Engineer: The target is an HPr domain-containing protein from Cupriavidus, possibly just one domain of it, and the binder is a nanobody, with both chains numbered sequentially.

Target sequence: MSSPHGLQGRRATRLTTTASQFECNIQLSSNDCAADAKNVSEVMRLSARAGLRLRIQASGPDESVALRVICALLTD

Starting nanobody: QLQLVESGGGLVQAGGSLRLSCTASGSAEIMGWFRQGPGKEREFVAVIYVSSGKTYYVDSVKGRFTISRDNAKNTLYLQMNSLKSEDTAVYYCAASTPSNPGGFYWGKGTRVTVSS

Backbone model:
């Protein structure tokens, strides 16, 4: 988890709302857990089990901008 | 190193308008605006692909804010209309290049205060 507060509550909603603005598929993963970045319930479950590192993968027509924007939110 | 200089911030009444500008020292692939309100985490506002002009906005500003770019002046704009108190923040210009694919270069920010 790159943020000391994790991906809970409003932070999860902010991430999901931002991710939903992009057409590509966006996946967050940590250890053996994964979440669709556009699904707030999955993001919250990942946050409850998050390890030391959070991996972001984006695939689709706008993957480059989506990855950069999402990374900017997570590296705060 | 890409350098970004923002301007156009200030104090404005709710319902009013303001236009932010950002001049870049060189070419960018993606440019955009983020903001950080008092006591809050940085949030995404808008971004534009420089080559195609395709834009993306956070839902809370759709219909009120417009991102645009003047390629000849290498200048990014954010037109902010129907401003609300929750738009109060320091607004940061951001840009990325192909040589820095995982991050943004950041400006120093320009303060926008929306009074009721």

Where does the nanobody sit?

Analyst: On a mostly helical surface, where the target's F22, V65, V69, A72 and L73 form a nonpolar patch bordered by R11, Q21, E23 and R68. Every structure and outcome here is a prediction, with no binding measurements behind it.

Engineer: What does the swap K54R do to the starting nanobody?

Analyst: It ranks about level, so the starting design remains the incumbent. Lysine and arginine both form a salt bridge with the target's E23, and either positive group appears to serve.

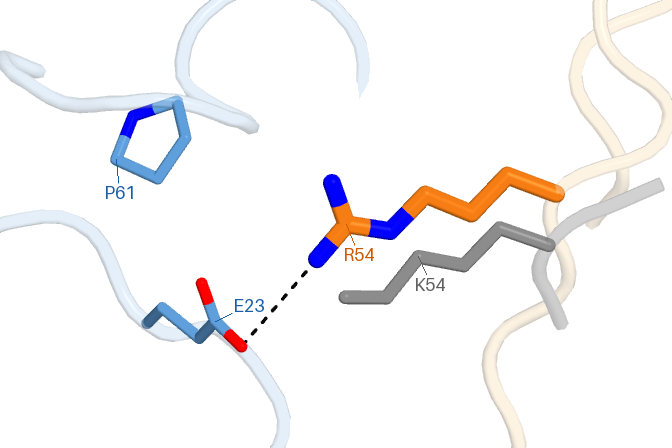
K54R beside the target's E23 and P61, with the old side chain gray, the new one orange and target residues blue. Throughout, dashed lines are the polar contacts of just the one model drawn; the text goes by what most predictions agree on, which may be fewer bonds.

Engineer: How about S96Y?

Analyst: That candidate is superior by the score and becomes the incumbent. Serine hydrogen-bonds to the target's R68 and rests against it; tyrosine keeps only the packing. The binder's E29 loses its salt bridge to R68 and I30 its contact there, while R42 gains contact with the target's D76. A broad ring lying against arginine may outweigh those losses.

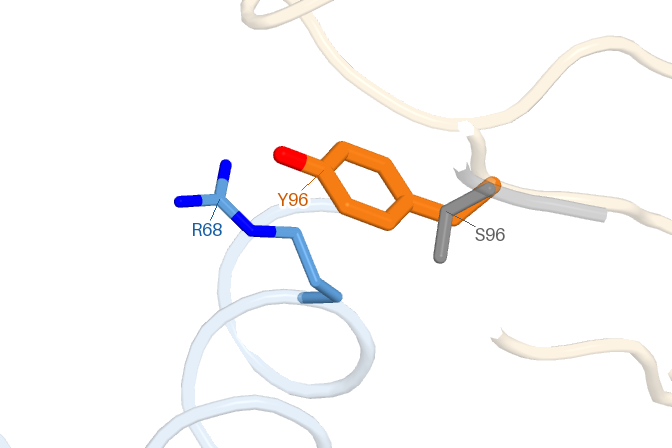
S96Y with the target's R68.

Engineer: And changing that tyrosine to glutamine, Y96Q?

Analyst: It ranks far lower. Where tyrosine lies against the target's R68, the glutamine variant yields no reliable pose to inspect. A flexible amide presumably cannot replace the ring's flat surface.

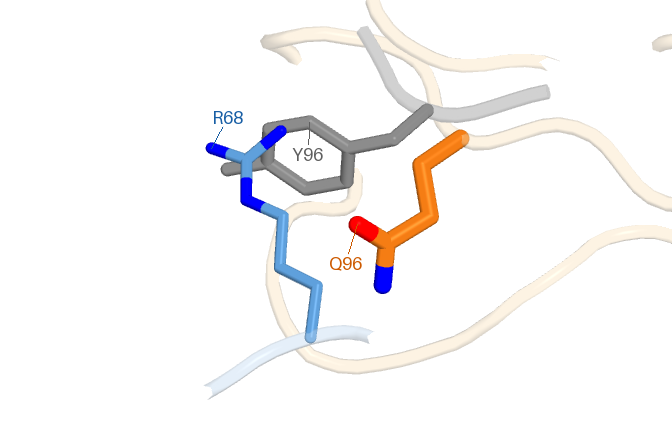
Y96Q with the target's R68.

Engineer: What happens with E29V on the incumbent?

Analyst: The candidate is far inferior by the score. Glutamate only grazes the target's S64, yet with valine the nanobody cannot be placed with confidence. So faint a contact does not explain so large a drop.

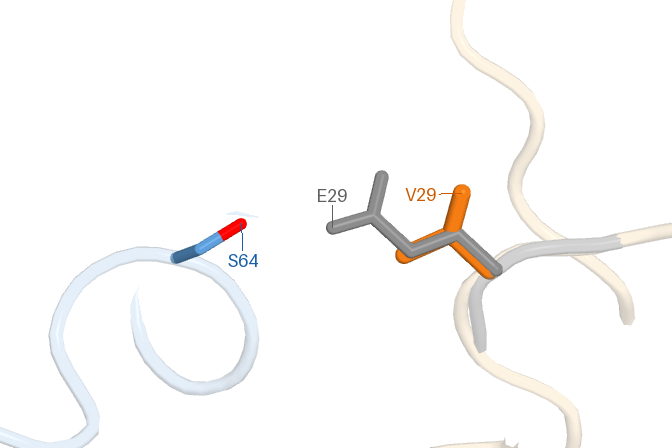
E29V laid onto the earlier design's pose, near the target's S64.

Engineer: How does arginine fare at binder position 96, as Y96R?

Analyst: It ranks much lower, and Y96 stays. The tyrosine's packing against the target's R68 gives way to an uncertain pose. Repulsion between neighboring arginines is plausible, though neutral glutamine also fares badly, so charge need not be the whole reason.

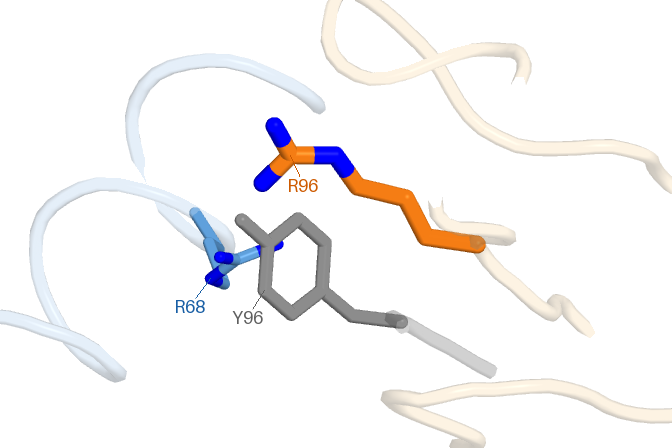
Y96R with the target's R68.

Engineer: With Y96 in place, what comes of K54R?

Analyst: The ranking is essentially unchanged, and lysine is kept. Either side chain bridges to the target's E23. Elsewhere, the target's D76 loses contact with the binder's R42 and has the like-charged E41 nearby, at no evident net cost.

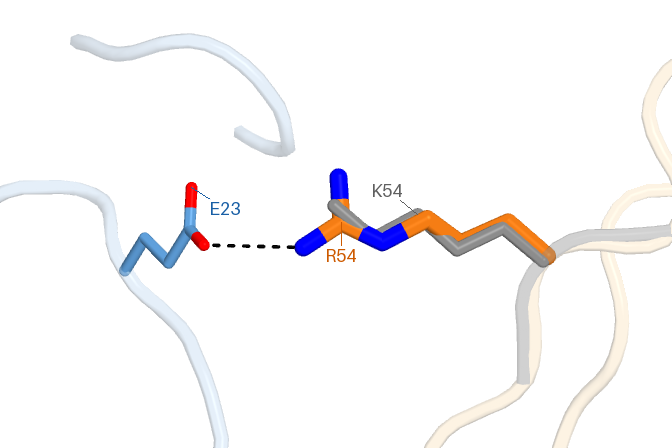
K54R with the target's E23.

Engineer: What about Y49E?

Analyst: This one ranks higher, so the incumbent now carries S96Y and Y49E. Tyrosine leans on the target's V65 and hydrogen-bonds to its backbone, whereas glutamate has no consistent partner. The binder's I30 regains the target's R68, and the backbone of G39 bonds to the target's R10. Meanwhile, the binder's R42 loses a backbone bond to D76, and its V47 leaves V65. Removing the ring may let the nanobody settle differently, but the contacts do not show why glutamate suits.

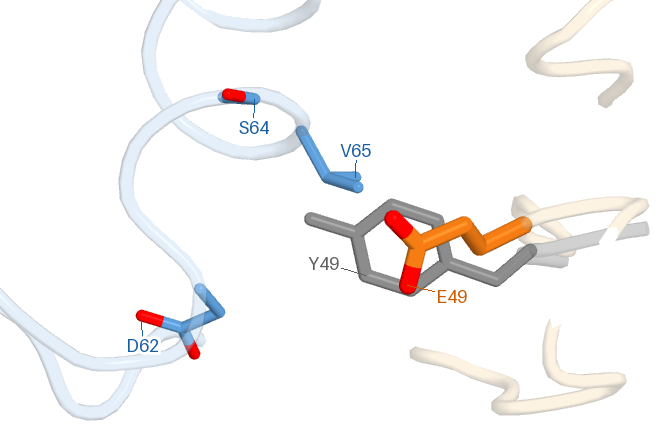
Y49E with the target's D62, S64 and V65.

Engineer: And K54R on this incumbent?

Analyst: It comes out about even and is not carried forward. Lysine's salt bridge to the target's E23 disappears, and arginine merely brushes the target's P61. That suggests the bridge itself is dispensable here.

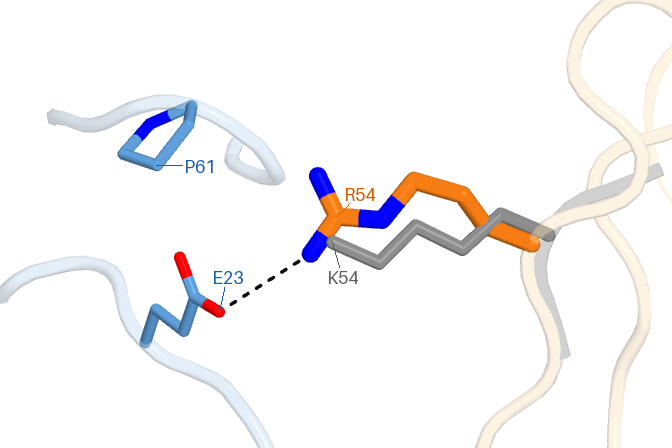
K54R with the target's E23 and P61.

Engineer: Where does Y56T land?

Analyst: It is superior by the score and joins the incumbent. Tyrosine spans the target's F22, D62 and V65, while the smaller threonine sits against Q21 and F22. The binder's V47 now reaches the target's F22 and V65, although F44 loses touch with Q21. The likely benefit is room for V47 to meet the nonpolar patch.

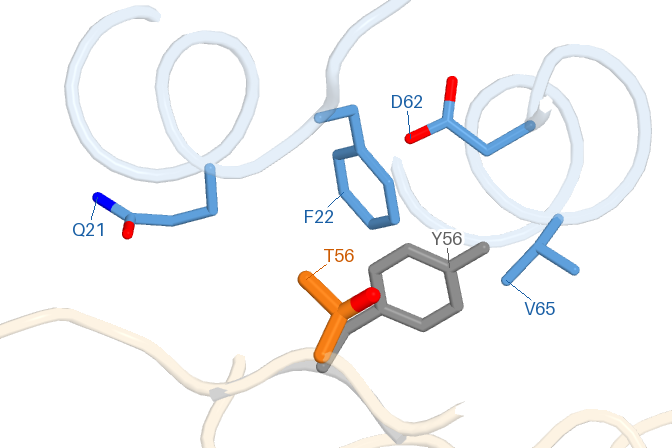
Y56T with the target's Q21, F22, D62 and V65.

Engineer: Suppose that valine becomes phenylalanine, V47F.

Analyst: Then the candidate ranks far lower. Valine nestles among the target's F22, V65 and V69, and with phenylalanine no dependable arrangement emerges. Both are hydrophobic, so the ring is probably too large for the space.

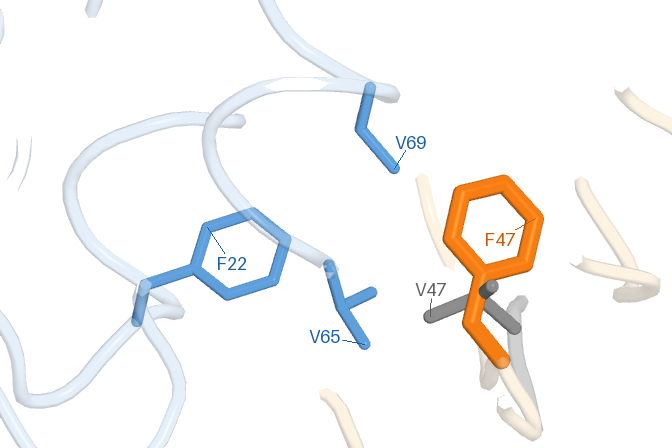
V47F with the target's F22, V65 and V69.

Engineer: What does K54Y give?

Analyst: A much inferior candidate by the score. The salt bridge to the target's E23 is replaced by a hydrogen bond to D62 and packing against D62 and V65. The binder's T56 and D59 stop packing against the target's Q21, though T56 bonds to its backbone. Since arginine can lose the bridge harmlessly, the cost may come from the ring's bulk or the missing positive charge near acidic residues.

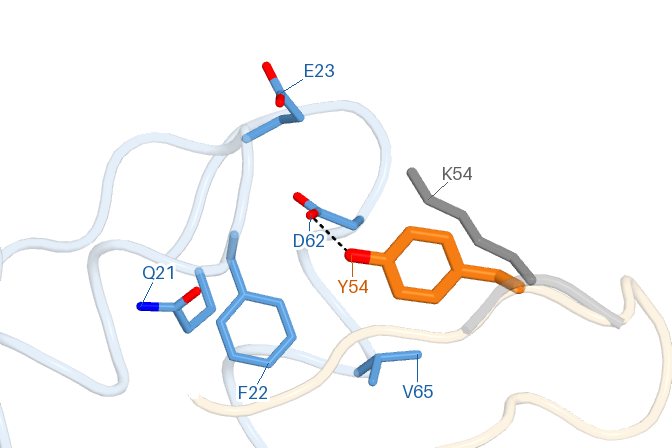
K54Y with the target's Q21, F22, E23, D62 and V65.

Engineer: How does T56F compare with the incumbent?

Analyst: It ranks lower. Phenylalanine trades threonine's seat on the target's Q21 and F22 for the earlier tyrosine's footprint on F22, D62 and V65. The binder's F44 recovers Q21, but V47 loses F22 and V65, consistent with a ring holding that valine away.

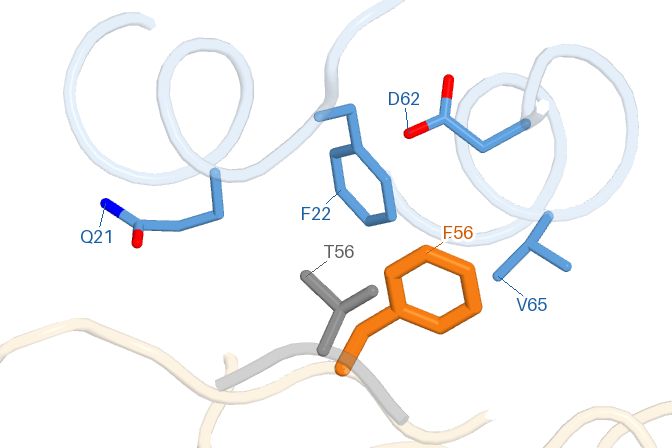
T56F with the target's Q21, F22, D62 and V65.

Engineer: And tryptophan there, T56W?

Analyst: That is roughly a tie, so threonine stays. Tryptophan also covers the target's F22, D62 and V65, with the same losses for the binder's V47, and the target's Q21 gains F44 but loses D59. Unlike phenylalanine or the earlier tyrosine, it hydrogen-bonds to D62, which may compensate. Size alone does not seem to decide this position.

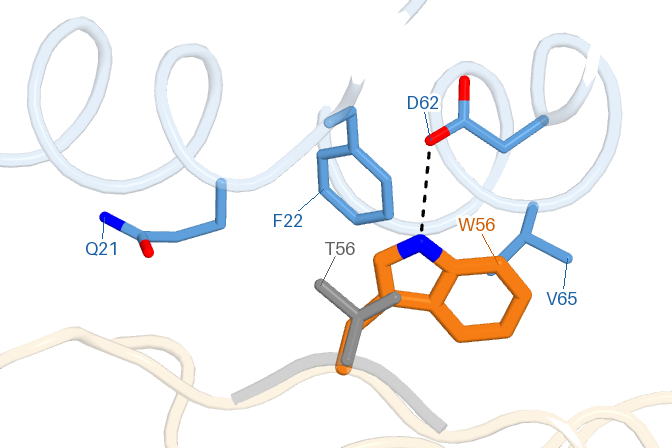
T56W with the target's Q21, F22, D62 and V65.

Engineer: What is the effect of F104L?

Analyst: By the score, it is far inferior. Phenylalanine lies across the target's R68, V69 and A72, while leucine reaches only A72. The binder's D59 also slips off the target's Q21. A new salt bridge from the binder's E41 to R14 apparently cannot make up for the reduced coverage of the helix.

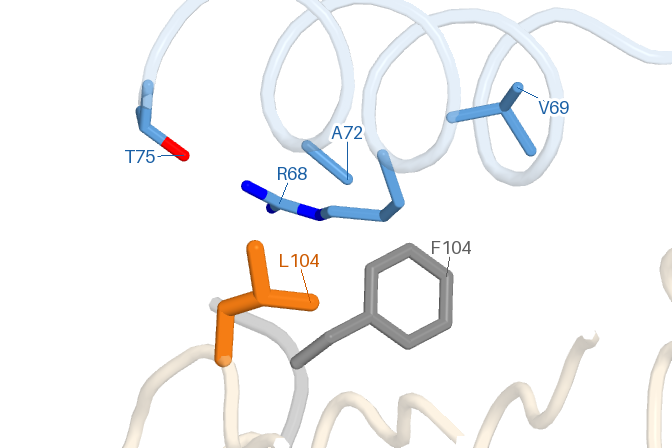
F104L with the target's R68, V69, A72 and T75.

Engineer: What about E49I?

Analyst: It ranks far lower. In the current incumbent, glutamate does rest against the target's V65, whereas isoleucine leaves the pose unresolved. A nonpolar residue would seem a natural partner for valine, but branching near the backbone or loss of the charge may upset the fit.

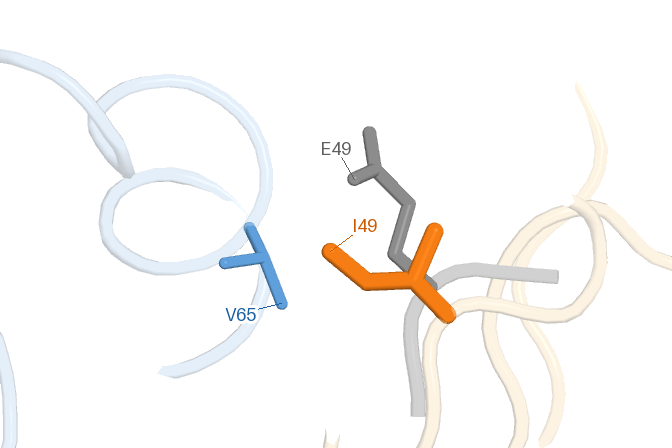
E49I with the target's V65.

Engineer: How does F104Y do?

Analyst: It is on a par with the incumbent, which keeps F104. Tyrosine retains the target's R68 and A72 and exchanges V69 for C71. At the target's Q21, the binder's F44 gains contact and D59 switches from packing to a backbone hydrogen bond, while the binder's E43 leaves R14. Set beside leucine, this suggests that the aromatic ring is what matters.

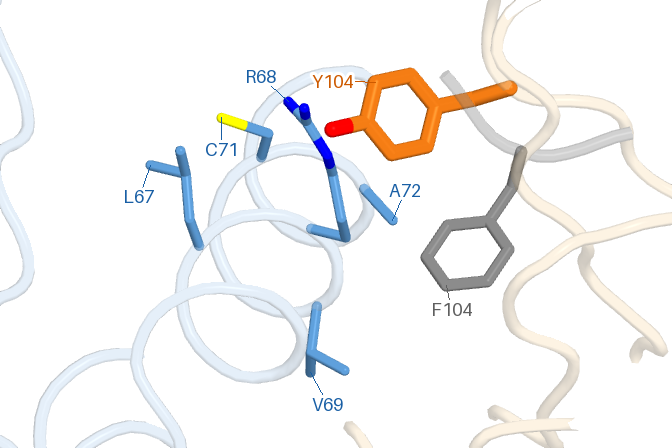
F104Y with the target's L67, R68, V69, C71 and A72.

Engineer: And E49M?

Analyst: That candidate is inferior by the score, so glutamate remains. Both side chains touch the target's V65, while the target's R14 gains a salt bridge with the binder's E41 and loses contact with E43. These shifts do not clearly explain the drop, though with tyrosine and isoleucine the result hints that this position prefers a more polar or acidic group.

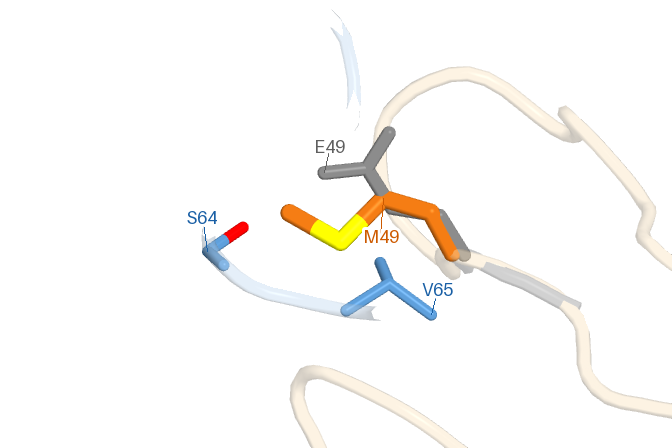
E49M with the target's S64 and V65.

Engineer: Which design stands best overall?

Analyst: The one carrying Y49E, Y56T and S96Y. It ranks far higher than the starting nanobody, and its interface is predicted with confidence.

Its sequence: QLQLVESGGGLVQAGGSLRLSCTASGSAEIMGWFRQGPGKEREFVAVIEVSSGKTTYVDSVKGRFTISRDNAKNTLYLQMNSLKSEDTAVYYCAAYTPSNPGGFYWGKGTRVTVSS

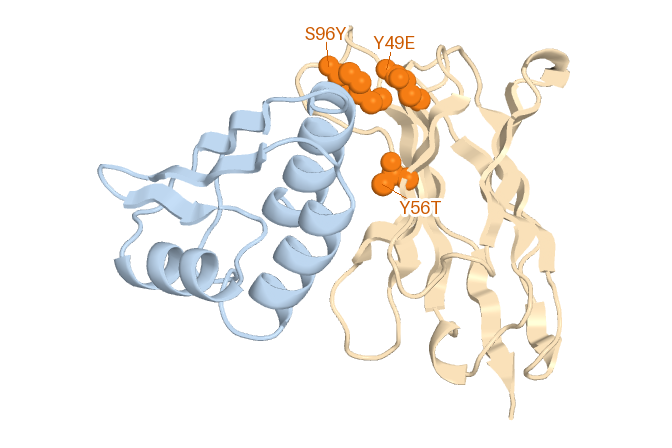
The whole final complex, with the target pale blue, the binder pale orange and the side chains that differ from the start as orange spheres.

Engineer: So what does this target want from a binder?

Analyst: The predictions favor aromatic rings against the target helix bearing R68, V69 and A72: tyrosine at binder position 96, and phenylalanine or tyrosine at 104. They also favor a compact V47 against the target's F22, V65 and V69, with threonine at 56 apparently leaving it room. Tryptophan, which bonds to the target's D62, is a comparable choice at 56. The binder's I30, F34, F44 and W106 complete the modelled nonpolar contact, while E41 and K62 make polar links to the target's R11 and Q21, though no swap tests these.

Among the binder's charged positions, the predictions prefer glutamate at 49 and 29, for reasons the contacts leave open, and lysine or arginine at 54. They disfavor glutamine or arginine at 96, leucine at 104, phenylalanine at 47 or 56, tyrosine at 54, valine at 29, and isoleucine or methionine at 49. Extra hydrophobic bulk alone is not expected to strengthen binding, even beside a nonpolar patch, because each side chain also has to leave its neighbors space to reach the target.